The target is a Colicin D immunity protein domain-containing protein from a Deltaproteobacteria bacterium.

Target sequence: MTKRQKECLREYITLLRDFVAGKIDSAAFETSYLKKFKTEETELPEFAFLALDRLFADVDAYCGDINLRPSTLDGIGDEELRTSAKRALSQLAQIA

Starting nanobody, numbered sequentially along the chain: QVQLQESGGGLVQAGGSLRLSCAASGTGSVISIMGWYRQAPGKERELVASIRRDLTAGYADSVKGRFTISRDNAKNTVYLQMNSLKPEDTAVYYCAVEAAPGYRLSSREDYWGQGTQVTVSS

Predicted starting complex, target first:
Amino acid sequence: MTKRQKECLREYITLLRDFVAGKIDSAAFETSYLKKFKTEETELPEFAFLALDRLFADVDAYCGDINLRPSTLDGIGDEELRTSAKRALSQLAQIA
Amino acid sequence: QVQLQESGGGLVQAGGSLRLSCAASGTGSVISIMGWYRQAPGKERELVASIRRDLTAGYADSVKGRFTISRDNAKNTVYLQMNSLKPEDTAVYYCAVEAAPGYRLSSREDYWGQGTQVTVSS
Repeated sequence: MTKRQKECLREYITLLRDFVAGKIDSAAFETSYLKKFKTEETELPEFAFLALDRLFADVDAYCGDINLRPSTLDGIGDEELRTSAKRALSQLAQIA
Repeated sequence: QVQLQESGGGLVQAGGSLRLSCAASGTGSVISIMGWYRQAPGKERELVASIRRDLTAGYADSVKGRFTISRDNAKNTVYLQMNSLKPEDTAVYYCAVEAAPGYRLSSREDYWGQGTQVTVSS
């Protein structure tokens, strides 16, 4: 991985750790994750892309305020979102 | 630059079945979510079914128990098996996918097929 890619992944790992540890709540995590995700122009290795893209689907389902919900018909709650974040953190930490 | 090729629409009698297929192709893209939407004349486009890469599927209440979505990740192809069709299922059915060319998360966008007509006669 490039230096830029490693820095990018550390930023996601920090955000995920803060959420998993309870330093920030689900609403704050959702806002920060979506902002970082939607502005992320770093070309990521496939493993990192897949982990973060999978997490995005759950963050999007948590918000539930999008008029169209293409991936789910029901939203997910705080515990489901925290479990998804733990999974993403584990996937990213294996390589970082 | 994702391209979608839909097939399987047509005319069928009420109670009949159809199977829709949609193959996604494109350079440097991971296909995240694949799904089917439909639009009947004079109505808004609505989500029918969607499926993630891990095969987790979701359905609109109006089709639960009658329609089954599936996908083949190796072929980037999504299928919609439609059973027990009703006249109210008559619509143009659109394949849609979410993909991000170049492995950039900010490039994640919706891509749409041309649509295929499904007509269910009473």

All structures and outcomes here are computed predictions, not laboratory measurements.

Round 1. What does Arg52→Tyr + Ser106→Pro do to the starting nanobody, the first baseline? Arg52, in CDR2, forms a salt bridge with the target's Asp58 and touches its Ala57. Ser106, in CDR3, lies against the target's Thr39 and Glu40, hydrogen bonding to the Glu40 backbone through both backbone and side chain.

Result: Predicted affinity is far lower, and the model cannot place the binder reliably. Tyrosine lacks the charge and proline cannot donate hydrogen bonds, so either could be responsible.

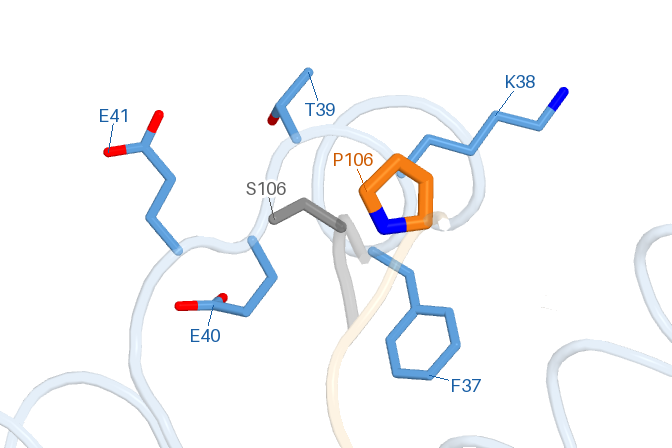
Ser106→Pro beside target residues Phe37 to Glu41, with the old side chain gray, the new one orange and the target's residues blue. In every panel, a dashed line is a polar contact in that particular model; the text counts only contacts that most of the models share.

Round 2. How does Glu98→Ile + Gly102→Arg fare? In the binder's CDR3, Glu98 has no lasting target contact and Gly102 only grazes the target's Glu43.

Result: The calculation strongly disfavors the pair and gives no dependable structure. Arginine might seem to suit a nearby glutamate, and the old contacts do not explain the loss.

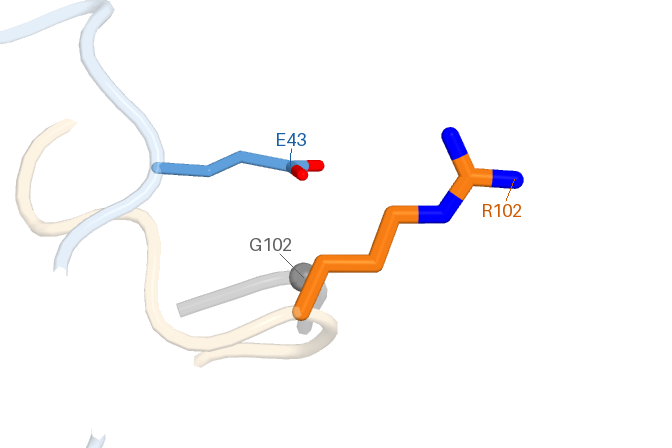
Gly102→Arg near the target's Glu43.

Round 3. What follows from Tyr59→Lys + Glu98→Arg + Ser106→Ala? Tyr59, in CDR2, brushes the target's Leu73, Glu98 makes no stable contact, and Ser106 hydrogen bonds to the target's Glu40.

Result: The modelled interaction gets weaker, and the binder's position is uncertain. Losing the serine hydroxyl may matter, but the two new positive residues could also contribute.

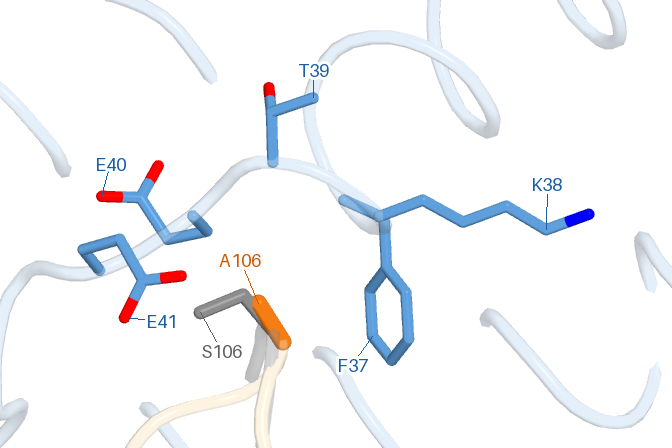
Ser106→Ala beside the target's Thr39, Glu40 and their neighbors.

Round 4. What about Arg52→Lys + Leu105→Tyr? Arg52 pairs with the target's Asp58, while Leu105, in CDR3, nestles among the target's Phe37, Glu40, Leu44, Phe49 and Leu52.

Result: By the model, this variant is much less likely to bind, with no trustworthy arrangement. Tyrosine may be too bulky and polar for that mostly hydrophobic pocket, and lysine keeps arginine's charge but not its geometry.

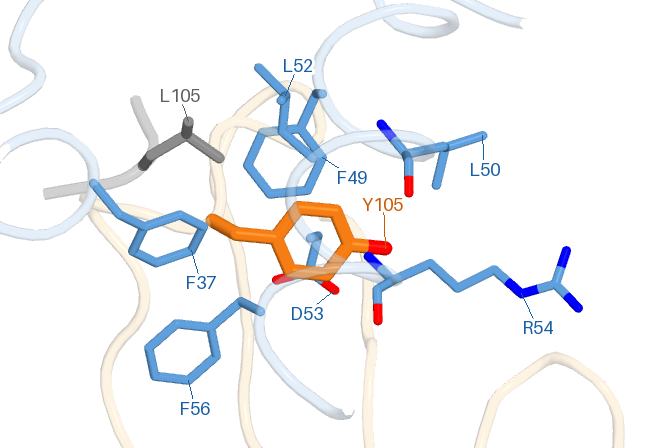
Leu105→Tyr overlaid on the baseline pose, near the target's Phe37, Phe49 and Leu52.

Round 5. How does the model respond to Tyr59→Trp + Tyr103→Met + Ser106→Tyr? Tyr59 skims the target's Leu73, and Ser106 binds its Glu40 backbone. Tyr103, in CDR3, rests on the target's Glu46 and Phe49, hydrogen bonds to Glu46, and pairs backbone to backbone with its Leu44.

Result: Predicted affinity falls steeply, leaving the docking unresolved. Methionine offers neither ring nor hydroxyl, and a large residue at 106 may crowd the backbone pairing.

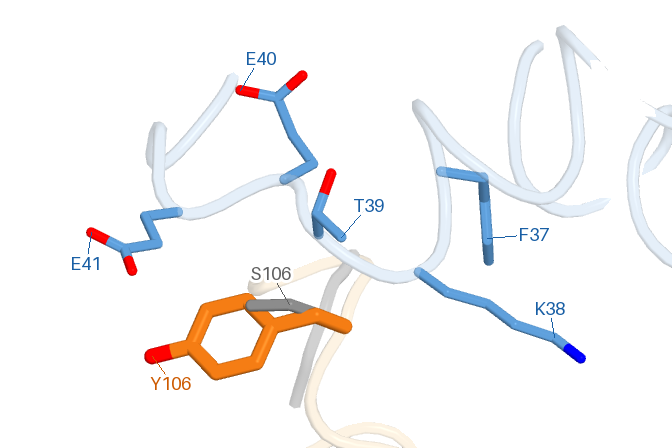
Ser106→Tyr next to target residues Phe37 to Glu41.

Round 6. What is the effect of Gly102→Lys + Arg104→Phe? Gly102 sits at the edge of the target's Glu43. Arg104, in CDR3, lies along the target's Glu41 and Glu43, with a hydrogen bond to the backbone of the former and a salt bridge to the latter.

Result: The modelled interaction gets much weaker, and no reliable complex emerges. Phenylalanine is probably a poor partner for this acidic loop, and a lysine nearby evidently does not compensate.

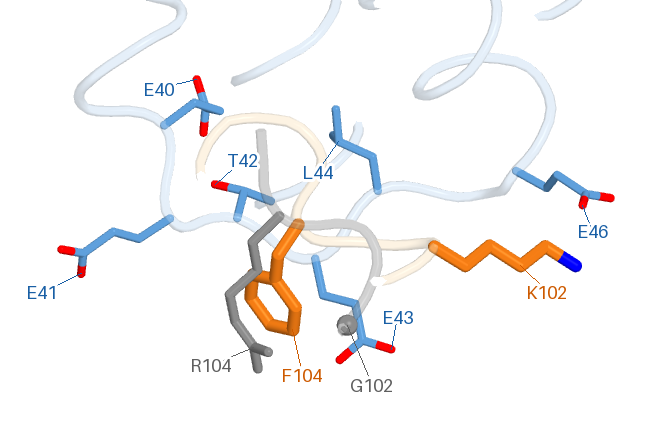
Arg104→Phe and Gly102→Lys overlaid on the baseline pose, near the target's Glu41, Glu43 and Glu46.

Round 7. Where does Ser32→Thr + Asp54→Glu lead? Ser32, in CDR1, hydrogen bonds to the target's Asp53. The binder's Asp54, in CDR2, forms a salt bridge with the target's Arg54.

Result: Predicted affinity is higher, and this becomes the baseline. Both old polar links give way to packing, Thr32 against the target's Phe49 and Glu54 against its Arg54. The binder shifts, so its Arg52 trades the target's Asp58 for Asp53, its Arg53 gains a salt bridge to Glu46, and its Arg108 leaves Phe37 and Phe56. Threonine's added methyl may suit the aromatic surface, though so much moves that credit is uncertain.

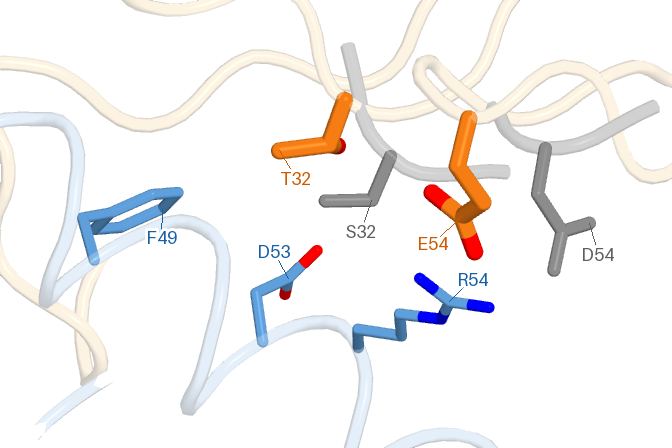
Ser32→Thr and Asp54→Glu with the target's Phe49, Asp53 and Arg54.

Round 8. How does Val30→Lys + Gly102→His compare with that baseline? Val30, in CDR1, leans on the target's Phe49, and Gly102 hardly reaches its Glu43.

Result: The pair is disfavored by the calculation. His102 now meets Glu43, and the binder's Tyr103 and Arg104 regain hydrogen bonds, but Lys30 has no lasting contact and the binder's Arg53 loses the target's Glu46. Giving up hydrophobic cover on Phe49 plausibly outweighs the gains.

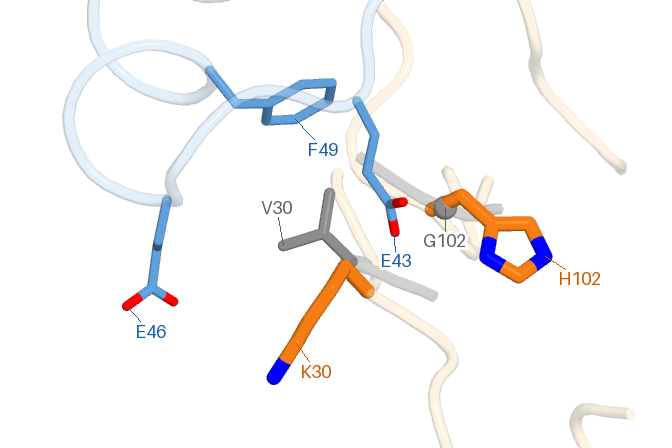
Val30→Lys and Gly102→His with the target's Glu43, Glu46 and Phe49.

Round 9. What happens with Gly102→Val + Leu105→Pro? Gly102 has only slight contact with the target's Glu43. Leu105 fills the pocket at the target's Phe37, Glu40, Leu44, Phe49 and Leu52, now also reaching its Tyr12.

Result: The modelled interaction gets stronger, and both mutations join the baseline. Val102 rests against Glu43, while Pro105 keeps the pocket contacts apart from Tyr12 and Leu52. The binder shifts again: its Arg52 returns from the target's Asp53 to Asp58, its Thr32 touches Asp53, and its Tyr103 hydrogen bonds to Glu46, which its Arg53 releases. Proline may stiffen CDR3 in a fitting shape.

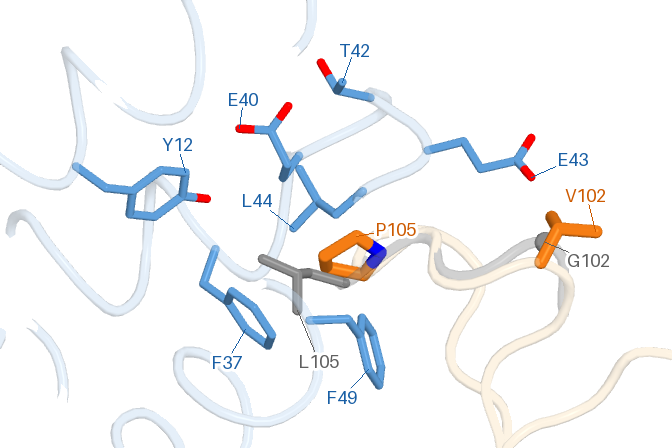
Leu105→Pro and Gly102→Val among the target's Phe37, Glu43, Leu44 and Phe49.

Round 10. What should be expected of Arg104→Tyr + Ser106→Thr? Arg104 engages the target's Glu41 and Glu43. Ser106 touches the target's Thr39 and Glu41 and hydrogen bonds to its Glu40 backbone.

Result: The model finds binding far less likely and settles on no clear placement. Tyrosine cannot form the salt bridge, and threonine, though it keeps a hydroxyl, may be cramped against the target's loop.

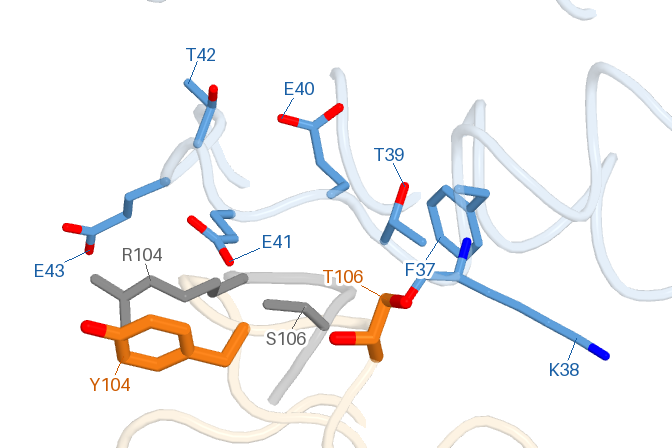
Ser106→Thr and Arg104→Tyr along target residues Phe37 to Glu43.

Round 11. How does Arg53→Gly + Tyr103→Val turn out? The binder's Arg53, in CDR2, covers the target's Leu50, and Tyr103 spans the target's Leu44, Glu46 and Phe49.

Result: Predicted affinity drops sharply, with no credible bound structure. Both replacements are smaller, so they probably leave hydrophobic surface uncovered, and valine has no hydroxyl for Glu46.

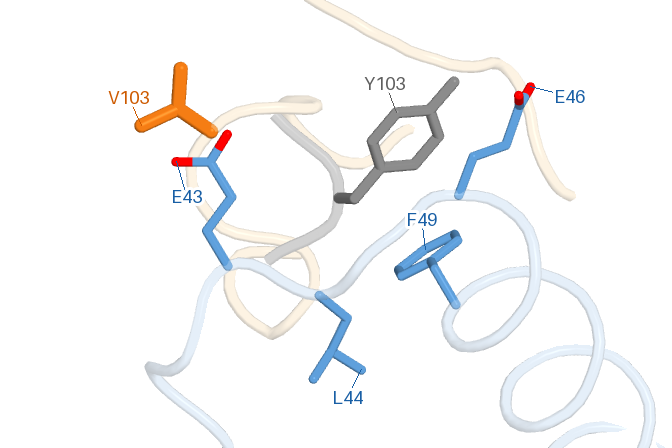
Tyr103→Val overlaid on the baseline pose, near the target's Leu44, Glu46 and Phe49.

Round 12. What comes of Val30→Phe + Arg52→Val + Pro105→Met? Val30 touches the target's Phe49, and Pro105 occupies the adjoining pocket. Arg52 contacts the target's Ala57 and pairs with its Asp58, but lies near its like-charged Arg54.

Result: The calculation heavily disfavors this set and leaves its docking in doubt. Valine would remove the repulsion but also the salt bridge, and the two larger side chains may crowd Phe49.

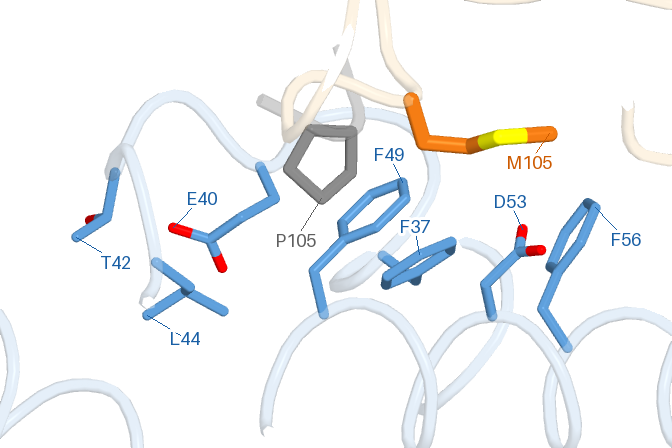
Pro105→Met near the target's Phe37, Leu44 and Phe49.

Round 13. What does Thr56→Glu + Arg108→Trp do? The binder's Thr56, in CDR2, has no persistent target contact. Arg108, in CDR3, lies against the target's Phe56.

Result: The modelled interaction weakens greatly, and the binder cannot be positioned with confidence. Tryptophan may fit poorly here, and it cannot pair with the target's Asp53 as Arg108 does in the starting design. The added glutamate's part is unknown.

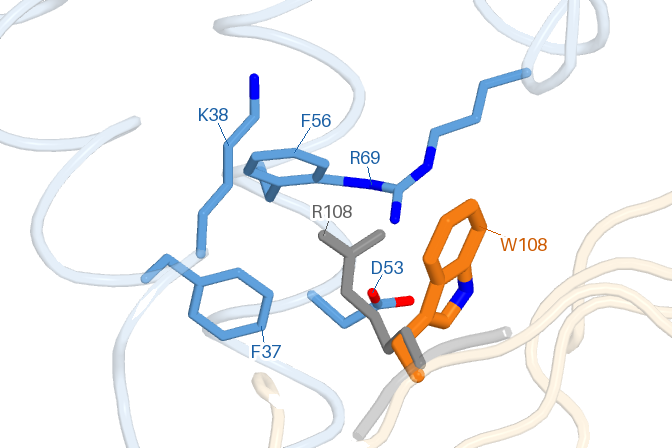
Arg108→Trp near the target's Phe37, Asp53 and Phe56.

Round 14. What about Ser50→Ala + Arg104→Leu? Ser50, in CDR2, does not regularly touch the target, while Arg104 holds the target's Glu41 backbone and Glu43 side chain.

Result: Predicted affinity is much lower. Ala50 picks up the target's Pro70, and Leu104 still touches Glu41, but the hydrogen bond and salt bridge are gone, and the binder's Ser106 loses Glu41. Position 104 appears to need arginine's polar tip as well as its bulk.

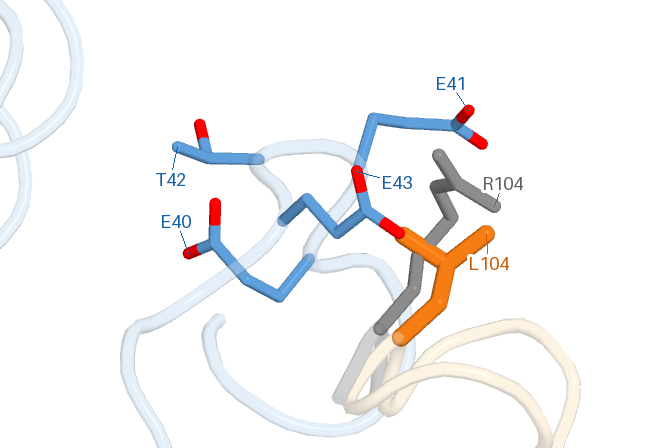
Arg104→Leu beside target residues Glu40 to Glu43.

Round 15. How does Pro105→Leu + Arg108→Tyr fare? Pro105 sits among the target's Phe37, Glu40, Leu44 and Phe49, and Arg108 touches its Phe56.

Result: By the model, the variant is far less likely to bind. Leu105 reaches the target's Leu52 again, and Tyr108 meets its Phe37 and Phe49 and hydrogen bonds to its Asp53. However, the binder's Val102 loses the target's Glu43, and Ser106 loses Thr39 and Glu41. The new contacts may come at the cost of CDR3's fit along the target's loop.

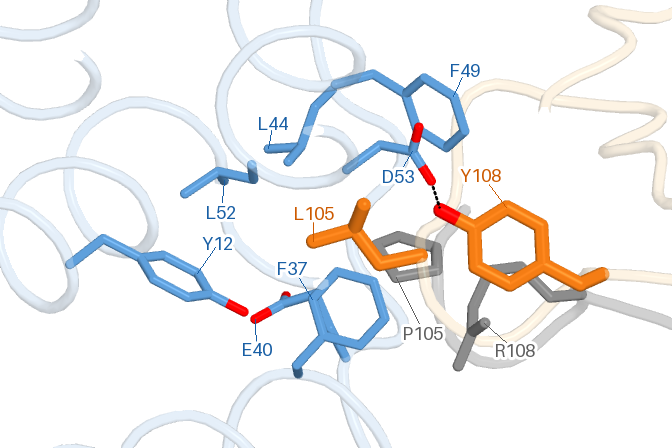
Pro105→Leu and Arg108→Tyr near the target's Phe37, Phe49, Leu52 and Asp53.

Round 16. What is the effect of Glu54→Asp + Val102→Gly? The binder's Glu54 rests against the target's Arg54, and Val102 against its Glu43.

Result: Predicted affinity is essentially unchanged, and the baseline stays. Asp54 restores the salt bridge, while Gly102 again only grazes Glu43. Either the effects cancel or both are small, and the latter would point to Thr32 and Pro105 as the sources of the earlier gains.

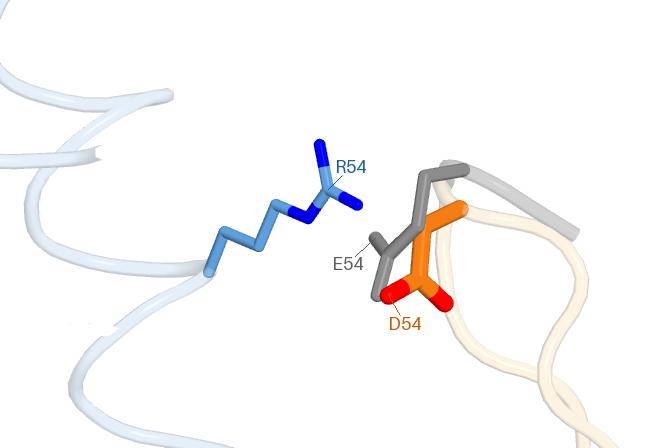
Glu54→Asp facing the target's Arg54.

Round 17. What follows from Gly58→Glu + Pro105→Leu? Gly58, in CDR2, lightly brushes the target's Thr72, and Pro105 lines the pocket between its Phe37 and Phe49.

Result: The modelled interaction gets far weaker, with no reliable placement. Leucine is tolerated at 105 in earlier baselines, so the glutamate may be disruptive, adding to any cost of losing proline.

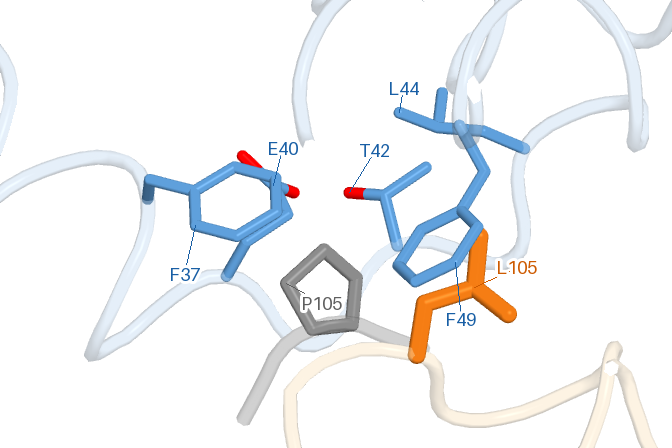
Pro105→Leu among the target's Phe37, Glu40, Leu44 and Phe49.

Round 18. Where does Glu54→Asp + Thr56→Ile + Ala100→Val lead? The binder's Glu54 touches the target's Arg54, Thr56 has no lasting contact, and Ala100, in CDR3, sits against the target's Phe49.

Result: The calculation favors this set, and all three mutations enter the baseline. Asp54 forms the salt bridge, Val100 stays on Phe49, and the binder's Tyr103 gains packing against the target's Leu44. Ile56 still makes no stable contact. Fuller cover of Phe49 and the restored ion pair are plausible reasons, but neither is isolated.

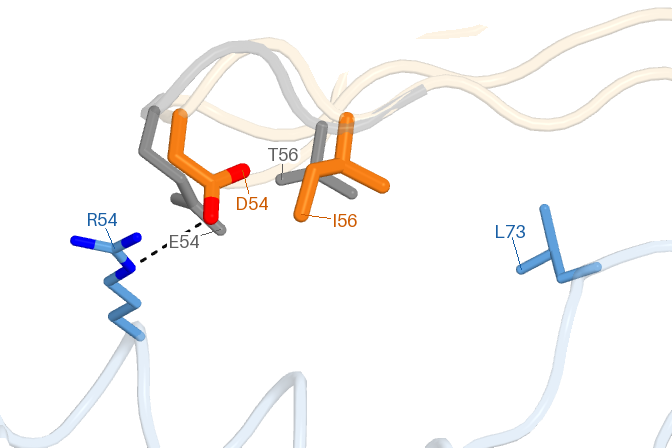
Glu54→Asp and Thr56→Ile with the target's Arg54 and Leu73.

Round 19. How does the model respond to Thr32→Lys + Gly58→Ala + Pro105→Met? Thr32 touches the target's Phe49 and Asp53, Gly58 skims its Thr72 and Leu73, and Pro105 sits in its hydrophobic pocket.

Result: Predicted affinity is far lower, and the bound arrangement is uncertain. Lysine may be too long and polar beside Phe49, methionine lacks proline's rigidity, and alanine may disturb a backbone suited to glycine.

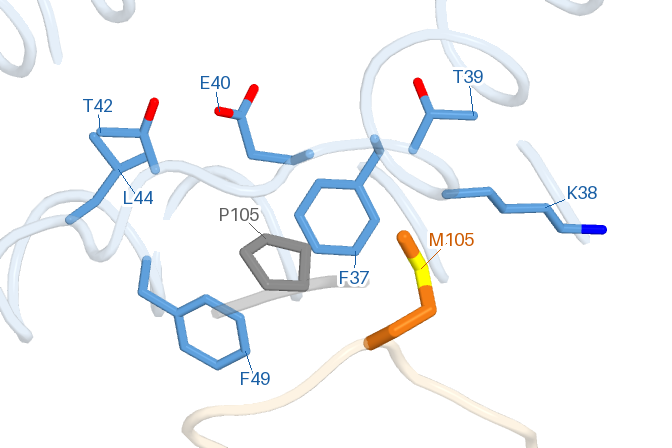
Pro105→Met near the target's Phe37, Glu40, Leu44 and Phe49.

The best design overall is the baseline from round 18, with a confidently modelled interface and a predicted affinity far above the start. It carries Ser32→Thr + Thr56→Ile + Ala100→Val + Gly102→Val + Leu105→Pro, with position 54 back at aspartate.

Final sequence: QVQLQESGGGLVQAGGSLRLSCAASGTGSVITIMGWYRQAPGKERELVASIRRDLIAGYADSVKGRFTISRDNAKNTVYLQMNSLKPEDTAVYYCAVEAVPVYRPSSREDYWGQGTQVTVSS

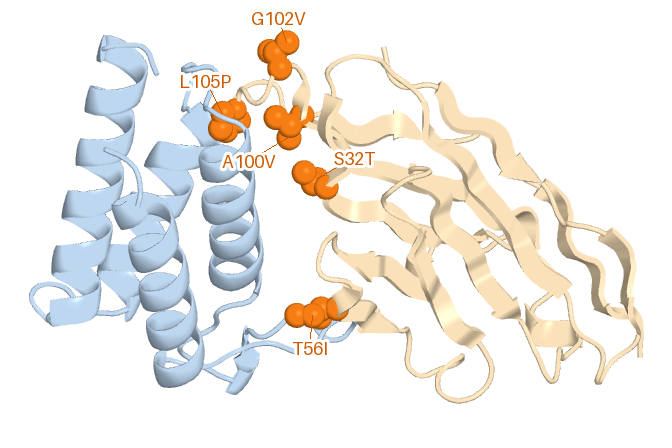
The whole final complex, with the target pale blue, the binder pale orange and the side chains that differ from the start as orange spheres.

The predictions favor a binder that surrounds the target's Phe49 with compact side chains, here Val30, Thr32, Val100 and Pro105, together with the ring of Tyr103. CDR3 carries much of the interface. It calls for a tyrosine at 103 to meet the target's Leu44 and Glu46, an arginine at 104 for its Glu41 and Glu43, a proline at 105 for the pocket, and a small serine at 106 for its Glu40 backbone. Along the target's helix, the model favors complementary charges: the binder's Arg52 with the target's Asp58, Asp54 with Arg54, and Arg108 with Asp53, while the binder's Arg53 covers Leu50.

The calculations argue against replacing these arginines, enlarging the binder's residues 58, 105 or 106, or putting lysine beside the target's Phe49. Since the mutations always come in groups, these preferences are inferences from combinations.